Designing a nanobody against a bacterial recombinase family protein

The target is a bacterial recombinase family protein: MLKYFIYCRKSTEEEERQILSIEAQLTELREYANREGLLIINEFTESKTAKEPGRPVFNQMVSEIEQGSAQDILAWNPDRLVRNSVDGGKIIYLVATGKIQSLKFPTLSK

The starting nanobody, numbered sequentially along its chain: QVQLVETGGGLVQAGGSLRLSCAASGNSISDYIVGWYRQAPGKQRELVAAIWSSGSTIYADSVQGRFTISRDNAKNAVYLQMNSLTPEDTAVYFCNALLWASRGSDRVANYWGQGTQVTVSS

Backbone model:
């Protein structure tokens, strides 16, 4: 059975109306996971400014994937998971080398 | 099904240039994230550069400013222009194509080429 992490992000710099609140992202992702029968191991939420060194919650999640705690990620859409080239490099490396097996984005599953 | 074939490797003197090509067949890779990776003997494979379907790019710090990744969707191909080469760039270079954001899929599509050797002599 595939083990998923949920990842949600909204920084203080992202006060745009098009960006769901953390609570809204969690609600939608939990409903999606229930509907699709996904096993959620943990939920990671990140609301800190992008100016702090890295994304500490994102980095924690990546470390846990590298340790084998989960191999799959559920996020609202790709830009919630990969916002910049540094984080994108980490994720695509993990996918390419088999540490991540599935990425699910409800905004793309219509 | 996607098959990737890398070409353009070879022997080059330090300070020289090479252009690697990754040609895809079987299916279009226009929606894929395509990356170049390299692996030197005794080392782990590392990401060198990647390009999204949008045209956005990333580069490893060690190649920033020297390498340029580009894509040509009409030719179903991705390229890596490598300038100012040093002996530390010596490695087998691999092309990888990922389709990670697909409709209702449990799995990403993940394809590798066989690699092309780049050797930079001092």
């Amino acid at each position: 059975m595939l083990k998923y992490f949920i990842y949600c992000r909204k920084s203080t710099e992202e006060e745009e109306r098009q960006i769901l609140s953390i609570e809204a992202q969690l609600t939608e992702l939990r409903e999606y996971a229930n509907r699709e029968g996904l096993l959620i191991i943990n939920e990671f939420t990140e609301s800190k400014t992008a100016k702090e060194p890295g994304r500490p919650v994102f980095n924690q999640m990546v470390s846990e994937i590298e340790q084998g705690s989960a191999q799959d990620i559920l996020a609202w859409n790709p830009d919630r998971l990969v916002r910049n080239s540094v984080d994108g490099g980490k994720i695509i490396y993990l996918v390419a080398t088999g540490k991540i097996q599935s990425l699910k984005f409800p905004t793309l599953s219509k | 099904q996607v098959q990737l074939v890398e070409t353009g490797g070879g022997l080059v003197q330090a300070g020289g240039s090479l252009r690697l090509s990754c040609a895809a067949s079987g299916n279009s890779i226009s929606d894929y994230i395509v990356g170049w990776y390299r692996q030197a003997p005794g080392k782990q494979r590392e990401l060198v550069a990647a390009i999204w379907s949008s045209g956005s790019t990333i580069y490893a710090d060690s190649v920033q400013g020297r390498f340029t990744i580009s894509r040509d969707n009409a030719k179903n191909a991705v390229y890596l222009q490598m300038n100012s080469l040093t002996p530390e760039d010596t490695a087998v270079y691999f092309c990888n194509a990922l389709l990670w954001a697909s409709r209702g899929s449990d799995r990403v599509a993940n394809y590798w080429g066989q690699g092309t050797q780049v050797t930079v002599s001092s």

All structures and outcomes here come from prediction, and no affinity has been measured.

What does I33->V do in the binder's CDR1? Predicted affinity rises. Both side chains rest against target I92, and binder I58 gains a contact with target N84. The shorter valine may let its neighbours settle differently, though the contacts offer little explanation. This design becomes the parent.

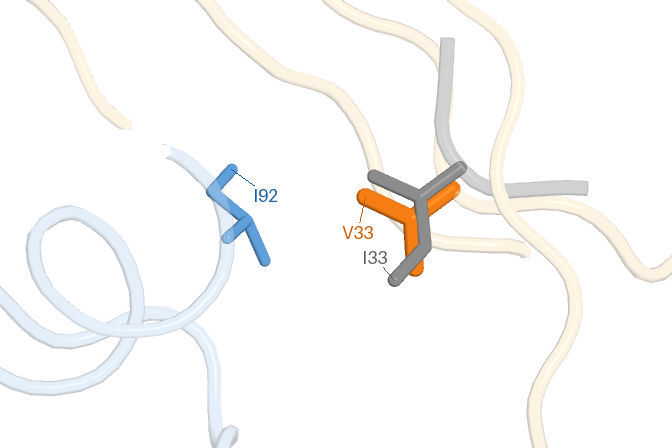
I33->V beside target I92, with the old side chain gray, the new one orange and target residues blue. The close-ups each come from a single predicted structure, whose polar contacts are dashed; the text counts only contacts that most of the models share.

How do L98->I, A101->P and V108->L fare in CDR3? The design ranks higher, and all three carry forward. The pose shifts, with binder I98 keeping leucine's contacts with target I92, V95 and A96. Proline lies against target L103 and F105, where alanine only grazed L103. Binder L108 adds target L103 to its V95 and S102 contacts but loses a backbone hydrogen bond to Q101. Elsewhere, binder G104 gains a backbone bond to target L108, while binder L47 and W52 lose some contacts. Fuller hydrophobic coverage probably helps, though no mutation can be credited alone.

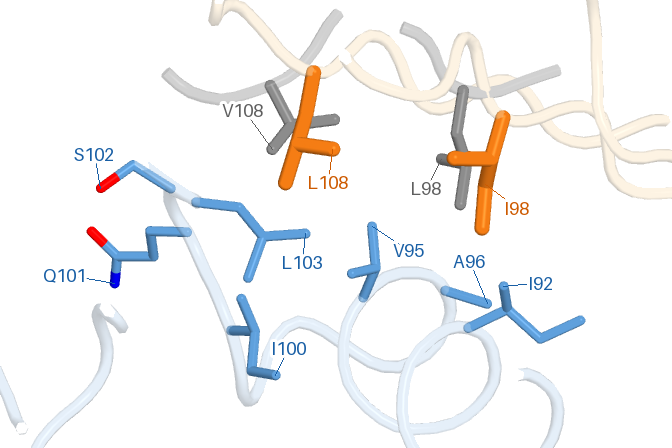
V108->L and L98->I near target I92, V95, A96 and L103.

What about N96->K, I98->F and L108->F, also in CDR3? Predicted affinity falls sharply, and the binder cannot be placed reliably. In the parent, I98 and L108 both meet target V95, so two aromatic rings may crowd that patch. Lysine also adds a charge where asparagine only brushed target A96.

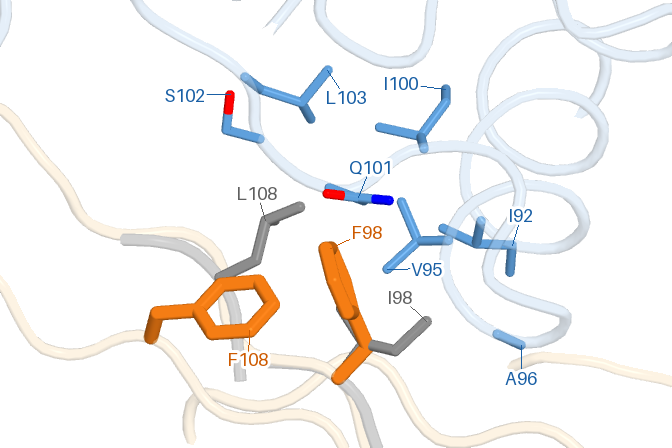
L108->F and I98->F overlaid on the parent's pose, near target I92, V95 and L103.

How does CDR3 respond to N96->A, P101->I, G104->L and L108->V? This design ranks far lower, with no dependable pose. It replaces the proline and shortens the leucine that both cover target L103. Losing glycine's flexibility could also disturb the loop.

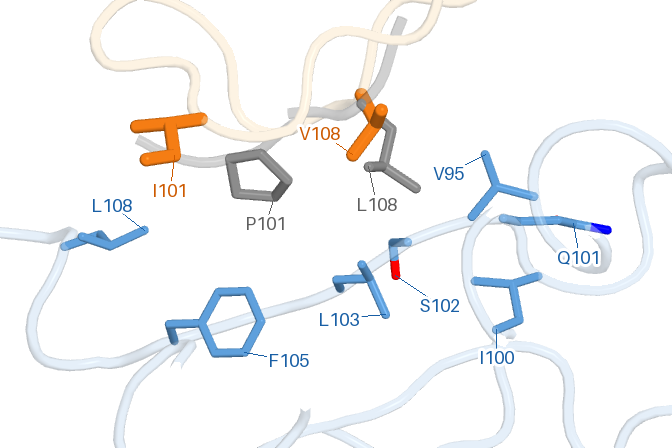
L108->V and P101->I overlaid on the parent's pose, near target V95, L103 and F105.

What happens with S56->R in CDR2 and N96->L, S102->N and R103->L in CDR3? Predicted affinity is much lower, and the complex is uncertain. The original residues only skim the target, at S85, A96, T107 and L108, so lost contacts explain little. A change in loop shape is possible.

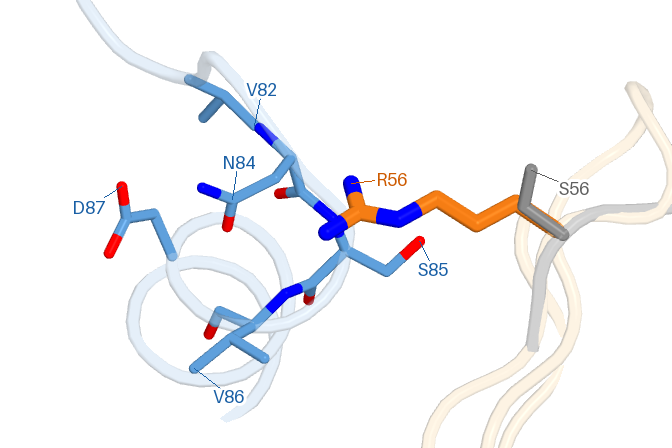
S56->R overlaid on the parent's pose, near target N84, S85 and D87.

Where do V33->W, W52->I, I98->V and S102->F leave the design? It ranks far lower and has no trustworthy placement. The parent's V33, W52 and I98 converge on target I92. Enlarging one while shrinking the other two plausibly spoils their fit around it.

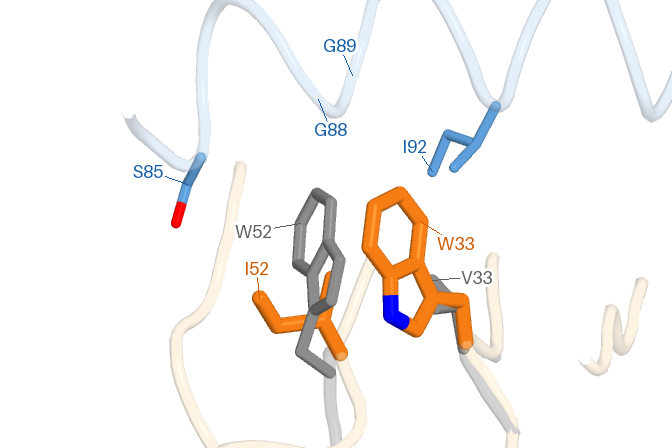
V33->W and W52->I overlaid on the parent's pose, near target G88, G89 and I92.

What comes of A50->N in CDR2 with G104->H and N110->R in CDR3? Predicted affinity falls. Position 50 stays marginal near target I92, and histidine loses glycine's backbone bond to target L108. Arginine contacts target V95 and bonds to the backbone of I100, replacing asparagine's bonds to the V95 and A96 backbone. The salt bridge from binder D106 to target K104 also disappears, so the losses may outweigh the new contacts.

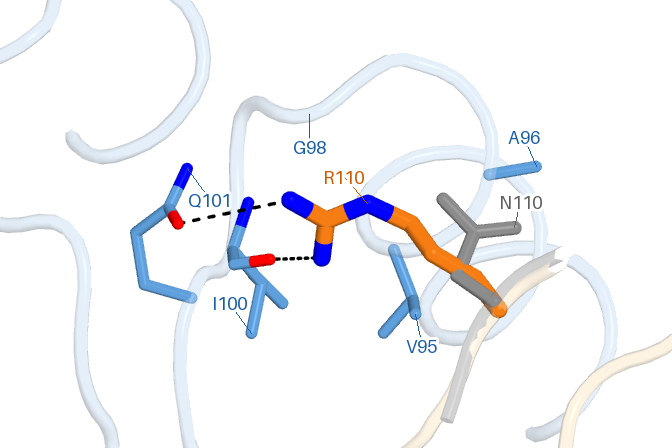
N110->R near target V95, A96 and I100.

What is the effect of V33->P, I58->V, N96->I and R103->K, spread across all three CDRs? Predicted affinity falls steeply, leaving no clear pose. Proline could distort the binder strand facing target I92, and valine shortens a side chain that rested on target S85. Binder N96 changes again too, so the cause is unresolved.

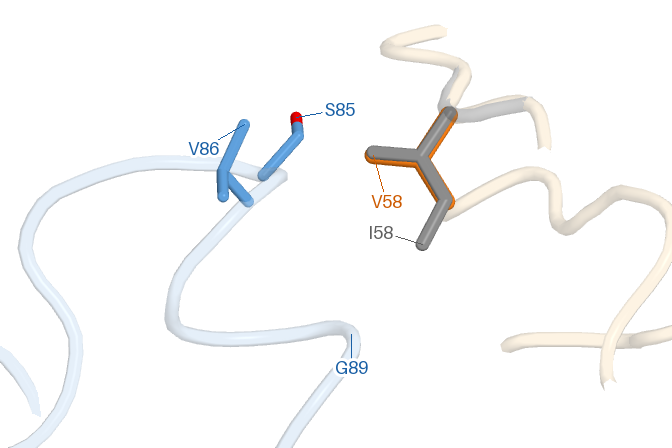
I58->V overlaid on the parent's pose, near target S85, V86 and G89.

Does S56->A matter on its own? The ranking is about unchanged, and the parent stays. Serine only brushes target S85 and alanine makes no lasting contact, suggesting that the hydroxyl contributes little.

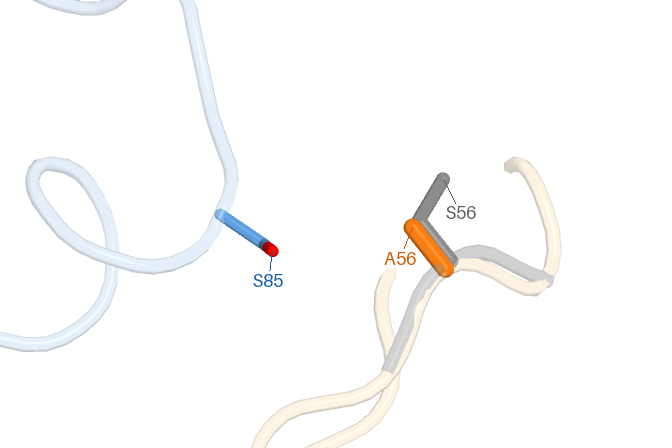
S56->A beside target S85.

How do R103->E, G104->R and D106->F play out in CDR3? The design ranks lower. Binder position 103 remains peripheral, and R104 loses glycine's backbone bond. Phenylalanine leans on target L108 but gives up aspartate's salt bridge to target K104. Removing that acid and adding an arginine nearby may suit the lysine poorly.

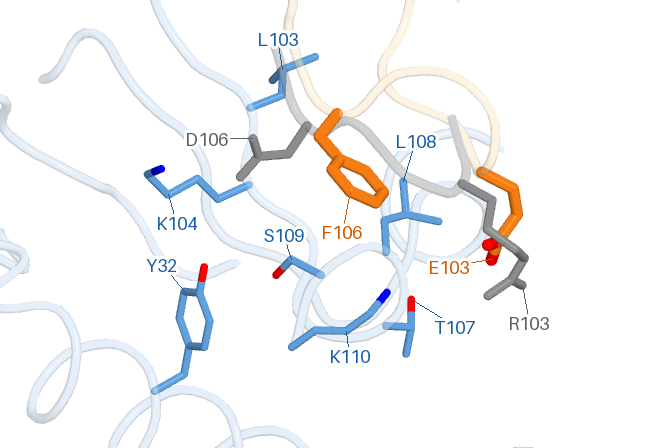
D106->F and R103->E near target K104, T107 and L108.

What follows from S56->L, I98->L and S102->T? Predicted affinity is lower. Binder L56 finds no lasting partner, T102 grazes target L108 as serine did, and L98 meets the same target I92, V95 and A96. Binder L47 and N110 even gain contacts, so the contacts do not explain the decline.

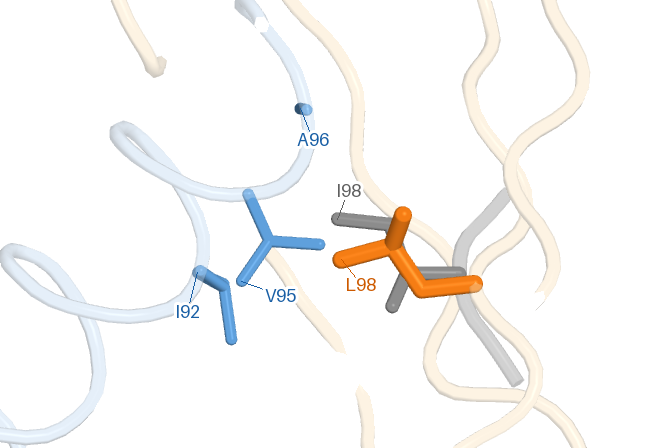
I98->L near target I92, V95 and A96.

What do A50->V, S102->G, D106->Y and L108->G bring? Predicted affinity falls a long way. Binder positions 50 and 102 remain marginal. Tyrosine trades the salt bridge for contacts with target V95 and Q101 and a backbone bond to L103, while G108 loses leucine's hold on target V95, S102 and L103. CDR3 appears to rearrange, perhaps because two new glycines loosen it and a hydrophobic anchor is gone.

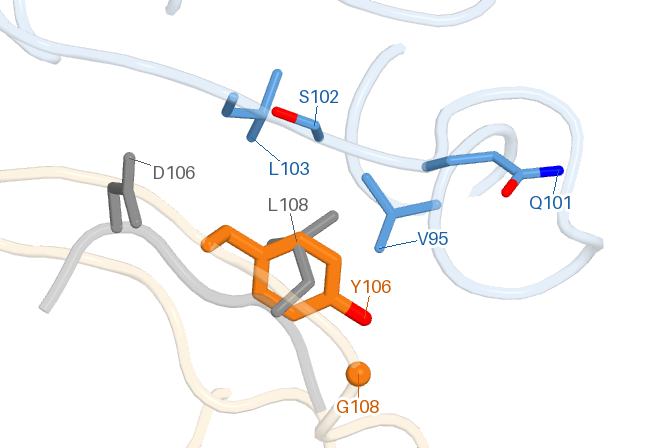
D106->Y and L108->G near target V95, Q101 and L103, with the old binder overlaid on the new pose.

How does the binder take S56->D, W100->L, G104->D and N110->S? Predicted affinity rises, and this becomes the parent. In CDR2, D56 hydrogen bonds to target N84, while W52 gains a bond to the backbone of target V82 and contacts with R83 and N84. CDR3 gives some ground: L100 keeps only V82 of tryptophan's target partners V82, I91, I92 and L103, and D104 and S110 lose their predecessors' hydrogen bonds. Binder I58 also leaves target S85. The closer polar fit of CDR2 may outweigh these losses, but the four mutations cannot be separated.

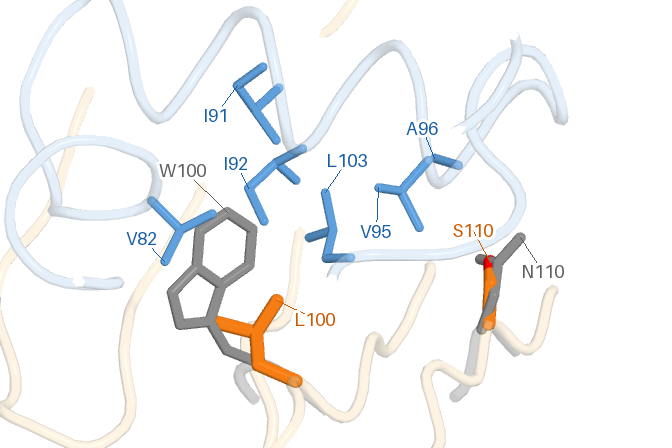
W100->L and N110->S near target V82, I92, V95 and A96.

What about V33->W, N96->F, R103->Y and D104->L? The design ranks far lower, and its pose is unreliable. In this parent, V33 meets target I92, N96 sits against target A96, and R103 makes a backbone hydrogen bond to target K110. Large rings at the first two sites may simply not fit.

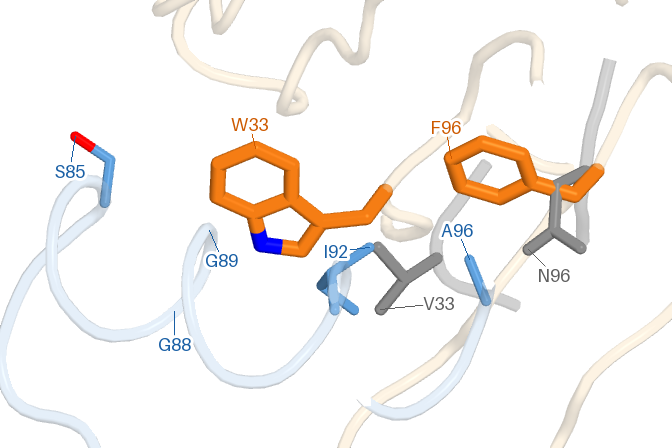
V33->W and N96->F near target G89, I92 and A96.

What results from N96->D, I98->D, P101->I and L108->V? Predicted affinity is far lower, with no convincing complex. Aspartate at binder position 98 would face hydrophobic target I92, V95 and A96, where burying a charge is likely costly. The other mutations alter contacts with target A96 and L103.

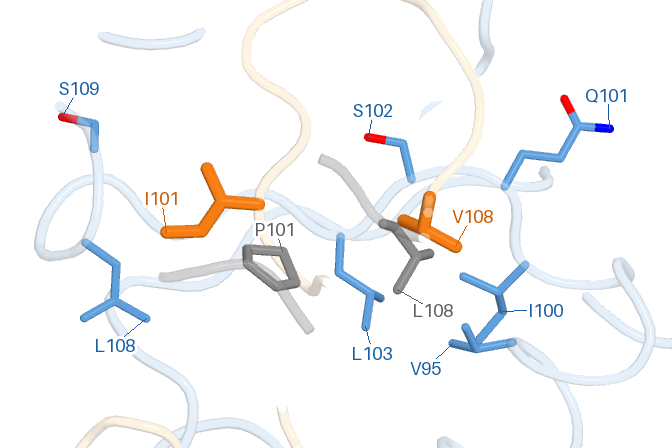
L108->V and P101->I near target V95, S102 and L103.

How do N96->I, L100->V and P101->F turn out? This design ranks much lower, and its placement is doubtful. Valine may fall short of target V82, while phenylalanine removes proline's backbone constraint beside target L103 and F105. Binder N96 is also replaced, so the blame cannot be assigned.

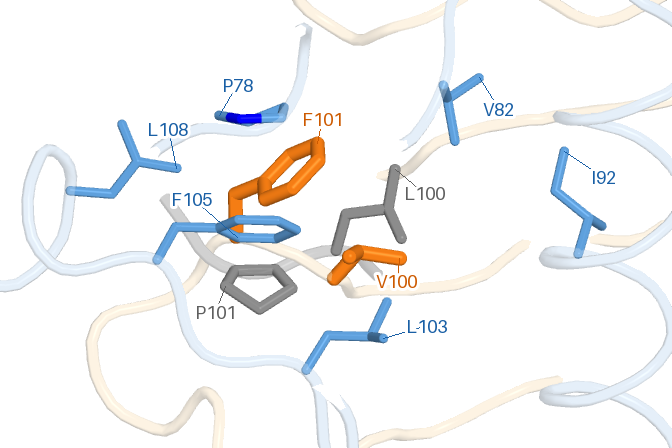
P101->F and L100->V near target V82, L103 and F105.

The best design carries I33->V, S56->D, L98->I, W100->L, A101->P, G104->D, V108->L and N110->S. It ranks far higher than the start, with moderate confidence in its predicted interface.

Its sequence is: QVQLVETGGGLVQAGGSLRLSCAASGNSISDYVVGWYRQAPGKQRELVAAIWSSGDTIYADSVQGRFTISRDNAKNAVYLQMNSLTPEDTAVYFCNAILLPSRDSDRLASYWGQGTQVTVSS

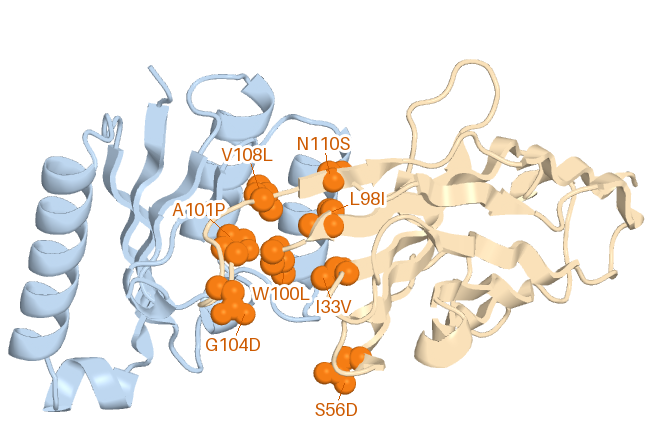
The final complex, with the target pale blue, the binder pale orange and side chains that differ from the start as orange spheres.

The predictions favor hydrophobic coverage of the target's helix face at I92, V95 and A96 and of nearby V82, L103 and F105. The binder supplies this with compact aliphatic side chains at V33, I98, L100 and L108, plus P101 and the ring of W52. Framework residues Y37, R45 and W112, never varied here, hold target Y93 and A96. At the target's V82 to N84 loop, the favored design offers hydrogen bonds from binder W52 and D56.

The predictions argue against bulky rings at binder positions 33, 98 and 108, a charge at 98, a shorter side chain at 108, and swapping D106 for an aromatic. They also favor keeping binder N96, since every design that replaced it lost a reliable pose. Each of these changes came with others, so they are cautions rather than isolated effects.